# Tuning a nanobody against a HigA family antidote

The target is a HigA family antidote from Novispirillum itersonii, the antitoxin of an addiction module.

Target sequence: MTDAIDLPPPAPEHPGTVLRMEYLDPMGLSGNALAMALRVPPPRISELLRGRRGVTADTALRLGRYFGTGPELWMALQAAYDLHQVAPAVKAGITAEVPSAFGDDKATRKAHAKAIRRRLAAFTDAL

Starting nanobody: QVQLQESGGGLVQAGGSLRLSCVASGRTFNPGTVVWFRQAPGKERKFVAAILRKYTVFAESVKGRFTISRDNAKNTVHLQMNSLKPEDTAVYYCHSFAREEKKFYWGKGTQVTVSS

Here is the predicted structure of the unmutated complex.
Amino acid sequence: MTDAIDLPPPAPEHPGTVLRMEYLDPMGLSGNALAMALRVPPPRISELLRGRRGVTADTALRLGRYFGTGPELWMALQAAYDLHQVAPAVKAGITAEVPSAFGDDKATRKAHAKAIRRRLAAFTDAL
Amino acid sequence: QVQLQESGGGLVQAGGSLRLSCVASGRTFNPGTVVWFRQAPGKERKFVAAILRKYTVFAESVKGRFTISRDNAKNTVHLQMNSLKPEDTAVYYCHSFAREEKKFYWGKGTQVTVSS
């Protein structure tokens, strides 16, 4: 089955938008009530919900504990968002600027790109 | 009242496949995020996979082998587990927020045993 070739994946939303739409709004829970429950300063949550602050490991652990999701969900959402926010031209510039440790032939570049994707995916497993 | 029930566990040989289901009891259940965990004997529960409205997320150890899907007509989430390995042996749990109840629920778990 080749599910990956049919439709482009949706653009990742900021983890704060996901937190609001999937949890806070359905629960009727305010950002301030959440901050109190998580034992964190209210600006940490309000800035997260507004998209002005990312999810750190500390915040992911608190959210994961409180919502029973584990921290891995929140860290994966943050990682997907961060990578998506990098403009294509910036990504191309990095590829041109940073040499490949594995060489630059087609097979070697393909293997290197696969290994990088694995490192990013391992981020969710390590959490 | 809503309760989650996992099914589809069992004994399978390494390399085999199983399909787990997470079903909410009741007339209508519209789960938001559904998270699968597994727990091997003497170990902590570990994240396996999650399905949100727009996203799916997998632990690295299962990525490429497991897929997750939602059947809205049956209010069921499925975890398809392929290329199973002995280290996948665990009790598998689903966890979700029941939007109508505004409460979180754990399932009771389903045993998956992968023999060499």

The site is mostly helical. One stretch of the target presents acidic E22 among V18, M21, Y23, P26 and M27, with E13 on the preceding loop. Another runs from Y66 and F67 through a short loop to L73, A76 and L77.

All structures and binding outcomes here come from computation, and none from experiment. Numbering is sequential along each chain and follows no antibody scheme.

## Trial 1: R99->M and F104->H

In the binder's CDR3, R99 rests against target P26, and F104 against Y23, M27 and F67. The model says this pair leaves the interface about as strong as before, so the starting design stays.

M99 reaches target Y23 and M27, while H104 keeps F67 and hydrogen-bonds to the Y66 backbone. The pose shifts, and the loss of hydrogen bonds to target E22 and the E13 backbone may offset these gains.

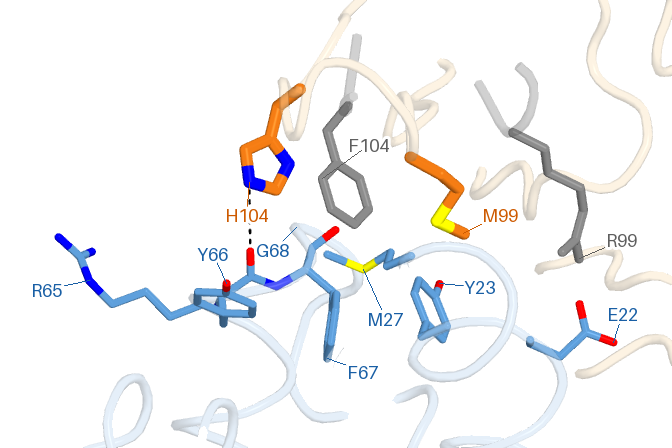
R99->M and F104->H near target Y23, M27, Y66 and F67, with old side chains gray, new ones orange and target residues blue. Only one of the repeated predictions is pictured each time, with dashes for its possible hydrogen bonds; some don't hold up in repeat predictions, and the text doesn't count them.

## Trial 2: K102->V

Binder K102, in CDR3, only grazes target P26 and M27. The predicted call is much weaker binding.

The variant has no reliable docked pose. A β-branched valine might disturb the loop, but the lysine's light contacts do not explain so large a loss.

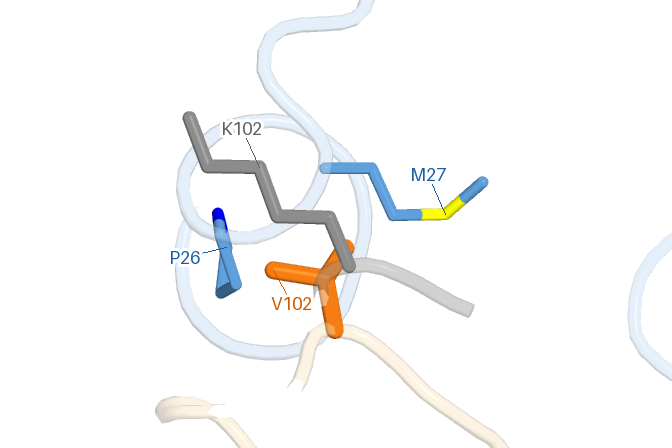
K102->V beside target P26 and M27.

## Trial 3: K54->R, R99->V and F104->H

Binder K54, in CDR2, touches target P10. Binder R99 lies on P26, and F104 on Y23, M27 and F67. The computed verdict is beneficial, and this becomes the best design so far.

In a shifted pose, R54 forms a salt bridge with target E13, leans on M21 and hydrogen-bonds through its backbone to E22. V99 covers target Y23, P26 and M27, and H104 again finds the Y66 backbone. Compact valine plausibly suits that nonpolar patch, though this trial alone cannot divide the credit.

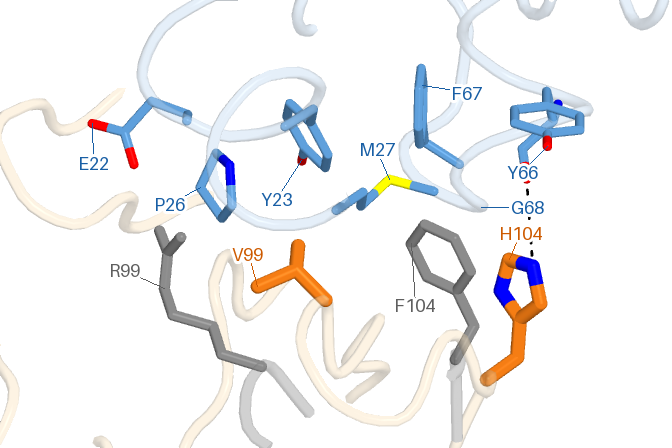
R99->V and F104->H with target Y23, P26, M27, Y66 and F67.

## Trial 4: R54->K

This restores lysine where the binder's arginine engages target E13, M21 and E22. In the model, interface strength is essentially unchanged, and R54 is carried forward.

K54 retains only the salt bridge to target E13, so a long, positive side chain may be enough. This variant differs from the first trial's only at position 99, which hints that valine contributes to the preceding gain.

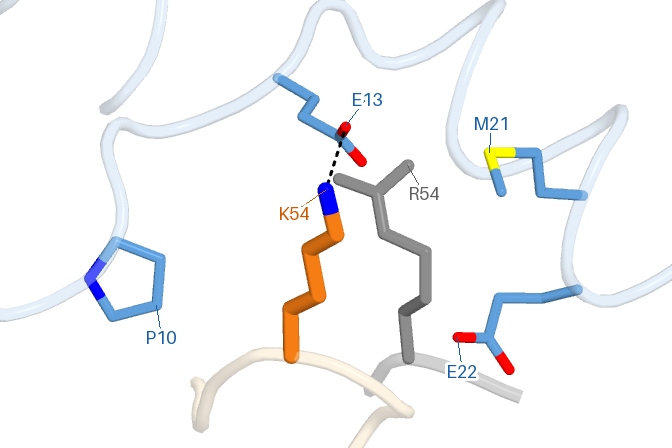
R54->K among target P10, E13, M21 and E22.

## Trial 5: G32->L

Binder G32, in CDR1, has no lasting contact with the target. The prediction is enhanced binding, and L32 joins the best design so far.

Leucine makes no lasting contact either. Elsewhere, binder Y55 settles against target E22, and binder T33 loses a hydrogen bond to Y23. Replacing flexible glycine may restrain the loop, but the contacts offer no clear explanation.

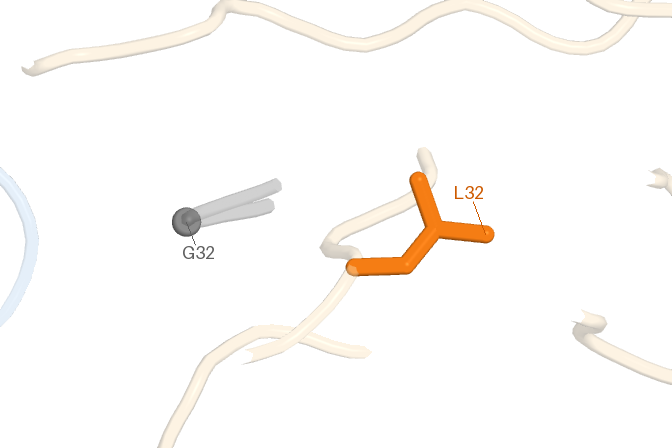
G32->L, with the old binder laid onto the new pose and no target residue near enough to draw.

## Trial 6: F97->L

Binder F97, in CDR3, sits against target Y23, M27 and F67. The variant is computed to be detrimental.

L97 holds target Y23 and F67 but loses M27, and binder R53 stops packing against E22. Leucine is still hydrophobic, so the phenyl ring's shape and reach probably matter.

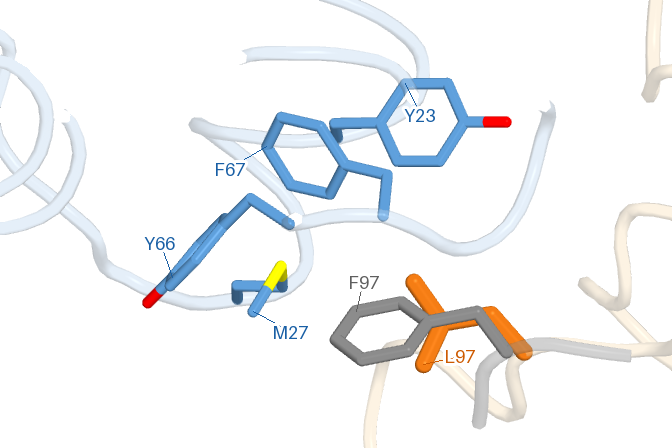
F97->L against target Y23, M27 and F67.

## Trial 7: F58->Y and F97->L

Binder F58, in CDR2, just brushes target A76, while F97 meets Y23, M27 and F67. The model says the pair greatly weakens the interface.

Y58 remains peripheral, and L97 again misses target M27. Binder R53 loses its packing against E22 and P26, and H104 its bond to the Y66 backbone. The drop exceeds that of L97 alone, suggesting an indirect cost from the added hydroxyl.

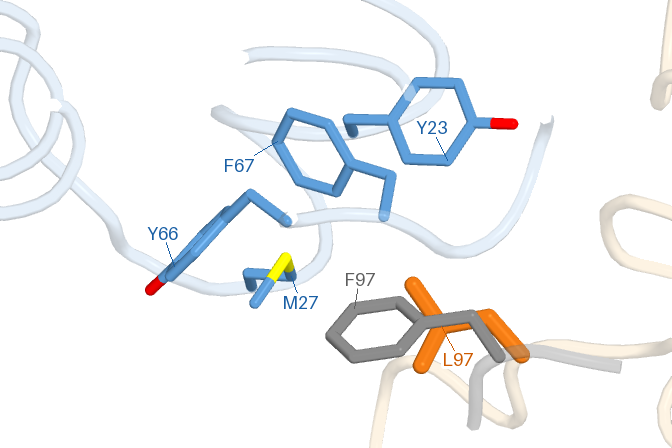
F97->L with target Y23, M27, Y66 and F67.

## Trial 8: L52->H and R54->N

In the binder's CDR2, L52 lies against target E22, while R54 touches M21 and bonds through its backbone to E22. Predicted binding falls sharply.

H52 contacts target V18 and E22, but N54 only skims P10. The pose moves: binder R53 gains a salt bridge to E22, while framework F37 and F47 come off target T69 and L73. The rearrangement around CDR2 may come at the expense of framework packing.

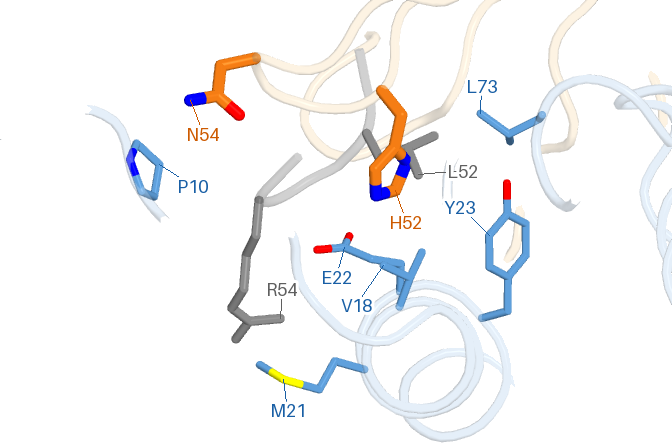
L52->H and R54->N near target P10, V18, M21 and E22.

## Trial 9: V57->R, A59->Y and F97->M

Binder V57, in CDR2, nestles against target L73 and L77, and nearby A59 has no regular partner. F97 covers target Y23, M27 and F67. The computed verdict is strongly detrimental.

No dependable pose emerges. Placing a charged arginine against leucines is a plausible cause, though the other mutations could contribute.

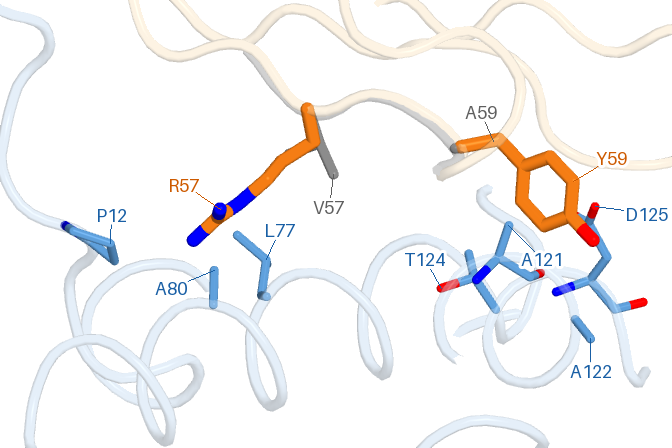
V57->R and A59->Y laid onto the earlier design's pose, near target L77, A80 and T124.

## Trial 10: V34->I and V99->F

Binder V34, in CDR1, makes no persistent target contact, and V99 touches target P26 and M27. The modelled interface weakens.

I34 stays out of contact. F99 adds target Y23, but binder F97 loses that same residue and R53 loses packing against E22 and P26. The larger ring may be competing with its neighbours for one surface.

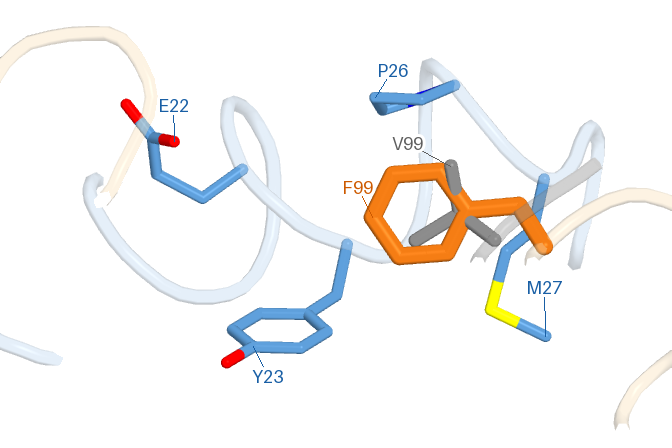
V99->F beside target Y23, P26 and M27.

## Trial 11: V35->I and F58->Y

Binder V35, in CDR1, rests on target T69, and F58 lightly touches A76. The predicted call is greatly reduced binding.

Both replacements keep those contacts, yet binder R53 loses packing against E22 and P26, and Y55 its hydrogen bond to E13. Tyrosine 58 has now appeared in two large losses, which makes it suspect, though it has not been tested alone.

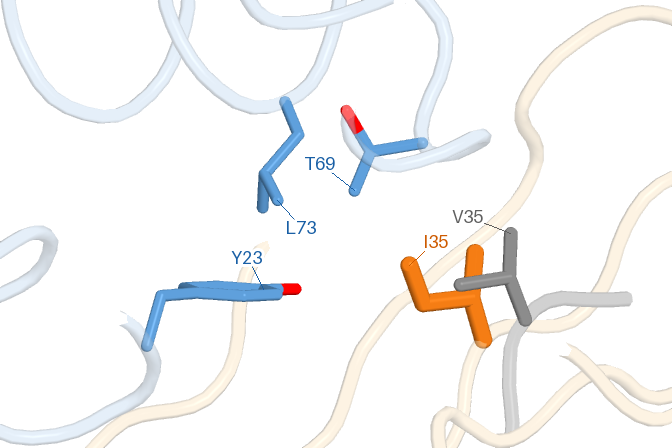
V35->I near target Y23, T69 and L73.

## Trial 12: A59->S, F97->L and V99->I

Binder A59 has no stable contact, F97 meets target Y23, M27 and F67, and V99 meets P26 and M27. The calculation judges the combination detrimental.

S59 remains unengaged and I99 keeps valine's partners, but L97 retains only target Y23. The result is consistent with the cost of L97 alone, with no sign of rescue.

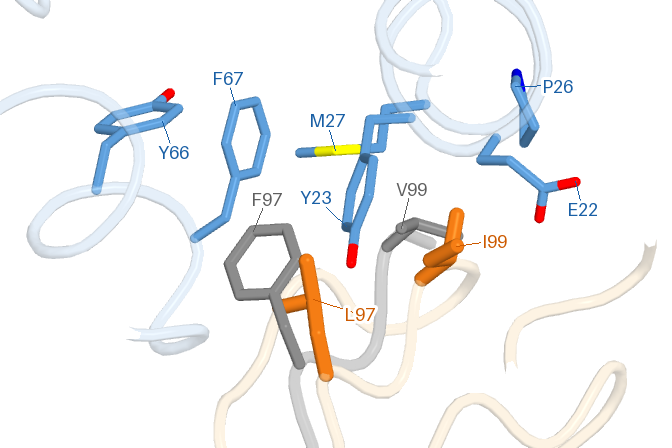
V99->I and F97->L with target Y23, P26, M27 and F67.

## Trial 13: R53->K and F97->Y

Binder R53, in CDR2, lies across target E22 and P26, with its backbone bonded to E22. F97 occupies the target's Y23, M27 and F67 patch. The model says the interface becomes much weaker.

K53 keeps target E22 but loses P26, Y97 loses M27, and binder V35 leaves T69. A hydroxyl may fit poorly in the nonpolar patch, though the shorter lysine could share the blame.

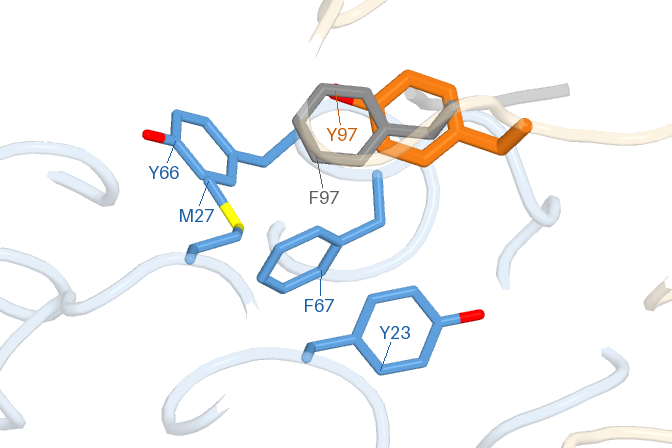
F97->Y against target Y23, M27 and F67.

## Trial 14: L52->V, A59->Y and K102->R

Binder L52 touches target E22, A59 has no consistent contact, and K102 now rests on M27. Binding is predicted to drop steeply.

V52 adds target L73, Y59 grazes T124, and R102 adds a hydrogen bond to the M27 backbone. Meanwhile, binder R53 trades its backbone bond to E22 for a salt bridge and leaves P26, and R54 leaves M21. The new contacts apparently cannot pay for disturbing CDR2.

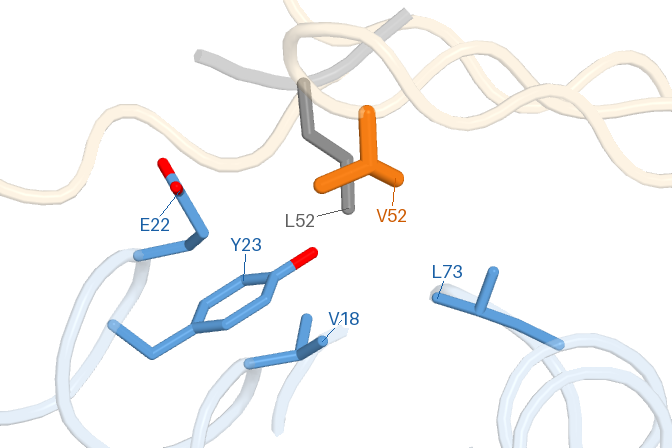
L52->V among target V18, E22, Y23 and L73.

## Trial 15: V35->N, V57->M and F97->S

Binder V35 sits on target T69, V57 on L73 and L77, and F97 on Y23, M27 and F67. The computed verdict is severely detrimental.

The variant cannot be placed with confidence. Polar asparagine and serine probably strip away hydrophobic packing, but no single mutation is isolated.

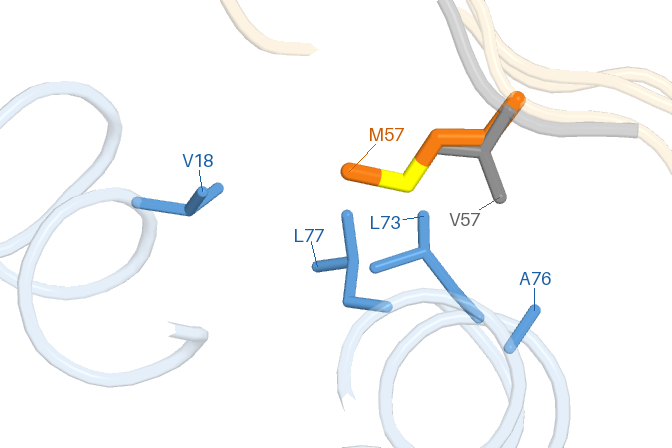
V57->M laid onto the earlier design's pose, near target L73, A76 and L77.

## Trial 16: P31->I and T33->H

Neither P31 nor T33, both in the binder's CDR1, holds a steady target contact at this stage. The model says the pair strengthens the interface, giving a new best design so far.

H33 hydrogen-bonds to both the side chain and backbone of target E22, and packs against E22 and Y23. Its polar ring seems to span a gap that threonine leaves. I31 has no lasting contact, but removing proline could reshape the loop, so the gain belongs to the pair.

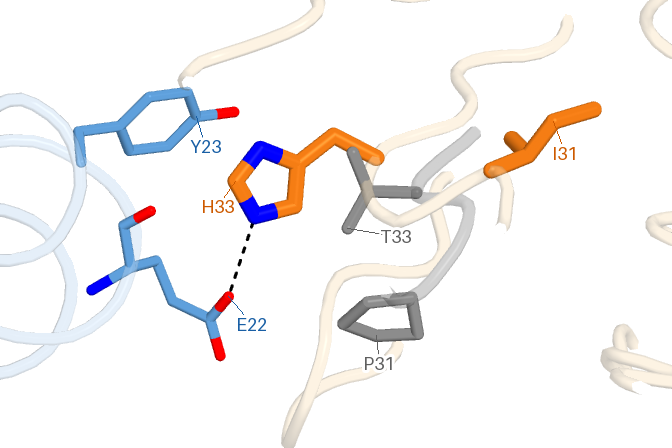
P31->I and T33->H with target E22 and Y23.

## Trial 17: R54->Q

Binder R54 leans on target M21 and bonds through its backbone to E22. The predicted call is reduced binding, so arginine stays.

Q54 touches target P10 instead, and binder H33, L52 and R53 each lose a contact with E22. Since lysine is tolerated earlier, positive charge may help seat the loop near the target's acidic E13 and E22.

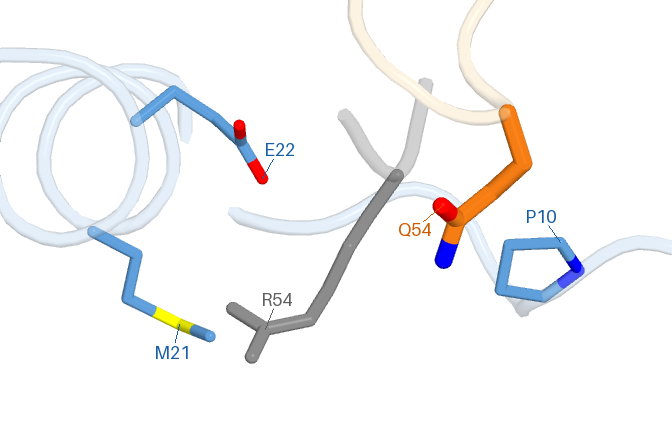
R54->Q near target P10, M21 and E22.

## The final design: P31->I, G32->L, T33->H, K54->R, R99->V and F104->H

The best design overall comes from trial 16 and carries the mutations of trials 3 and 5. Its interface is modelled with confidence, and it is predicted to bind far better than the start.

Final sequence: QVQLQESGGGLVQAGGSLRLSCVASGRTFNILHVVWFRQAPGKERKFVAAILRRYTVFAESVKGRFTISRDNAKNTVHLQMNSLKPEDTAVYYCHSFAVEEKKHYWGKGTQVTVSS

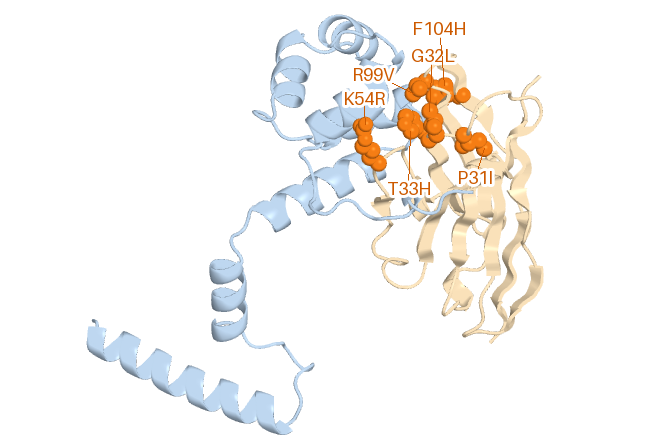
The final complex, with the target pale blue, the binder pale orange and side chains that differ from the start as orange spheres.

## What this target wants from a binder

The predictions favor a polar grip on target E22 beside closely fitted hydrophobic packing. Binder H33, R53 and R54 hydrogen-bond to E22, while L52 and Y55 pack around it and Y55 bonds to E13. Position 54 appears to prefer a positive side chain. Leucine is favored over glycine at 32, as is I31 together with H33.

On the target's Y23, P26, M27 and F67 patch, the favored arrangement is phenylalanine at binder 97 and compact valine at 99, with K102 at the rim. Binder H95 and H104 bond to the target backbone at G68 and Y66. Nonpolar V35, F37, F47 and V57 on the binder cover target T69, L73 and L77.

The predictions argue most directly against leucine at 97, glutamine at 54 and valine at 102. From combinations only, they also discourage other replacements of F97, tyrosine at 58 or 59, phenylalanine at 99, and changes at 35, 52 or 57. A new contact is seldom predicted to pay off here when it loosens the existing hold on target E22 or the neighbouring hydrophobic patch.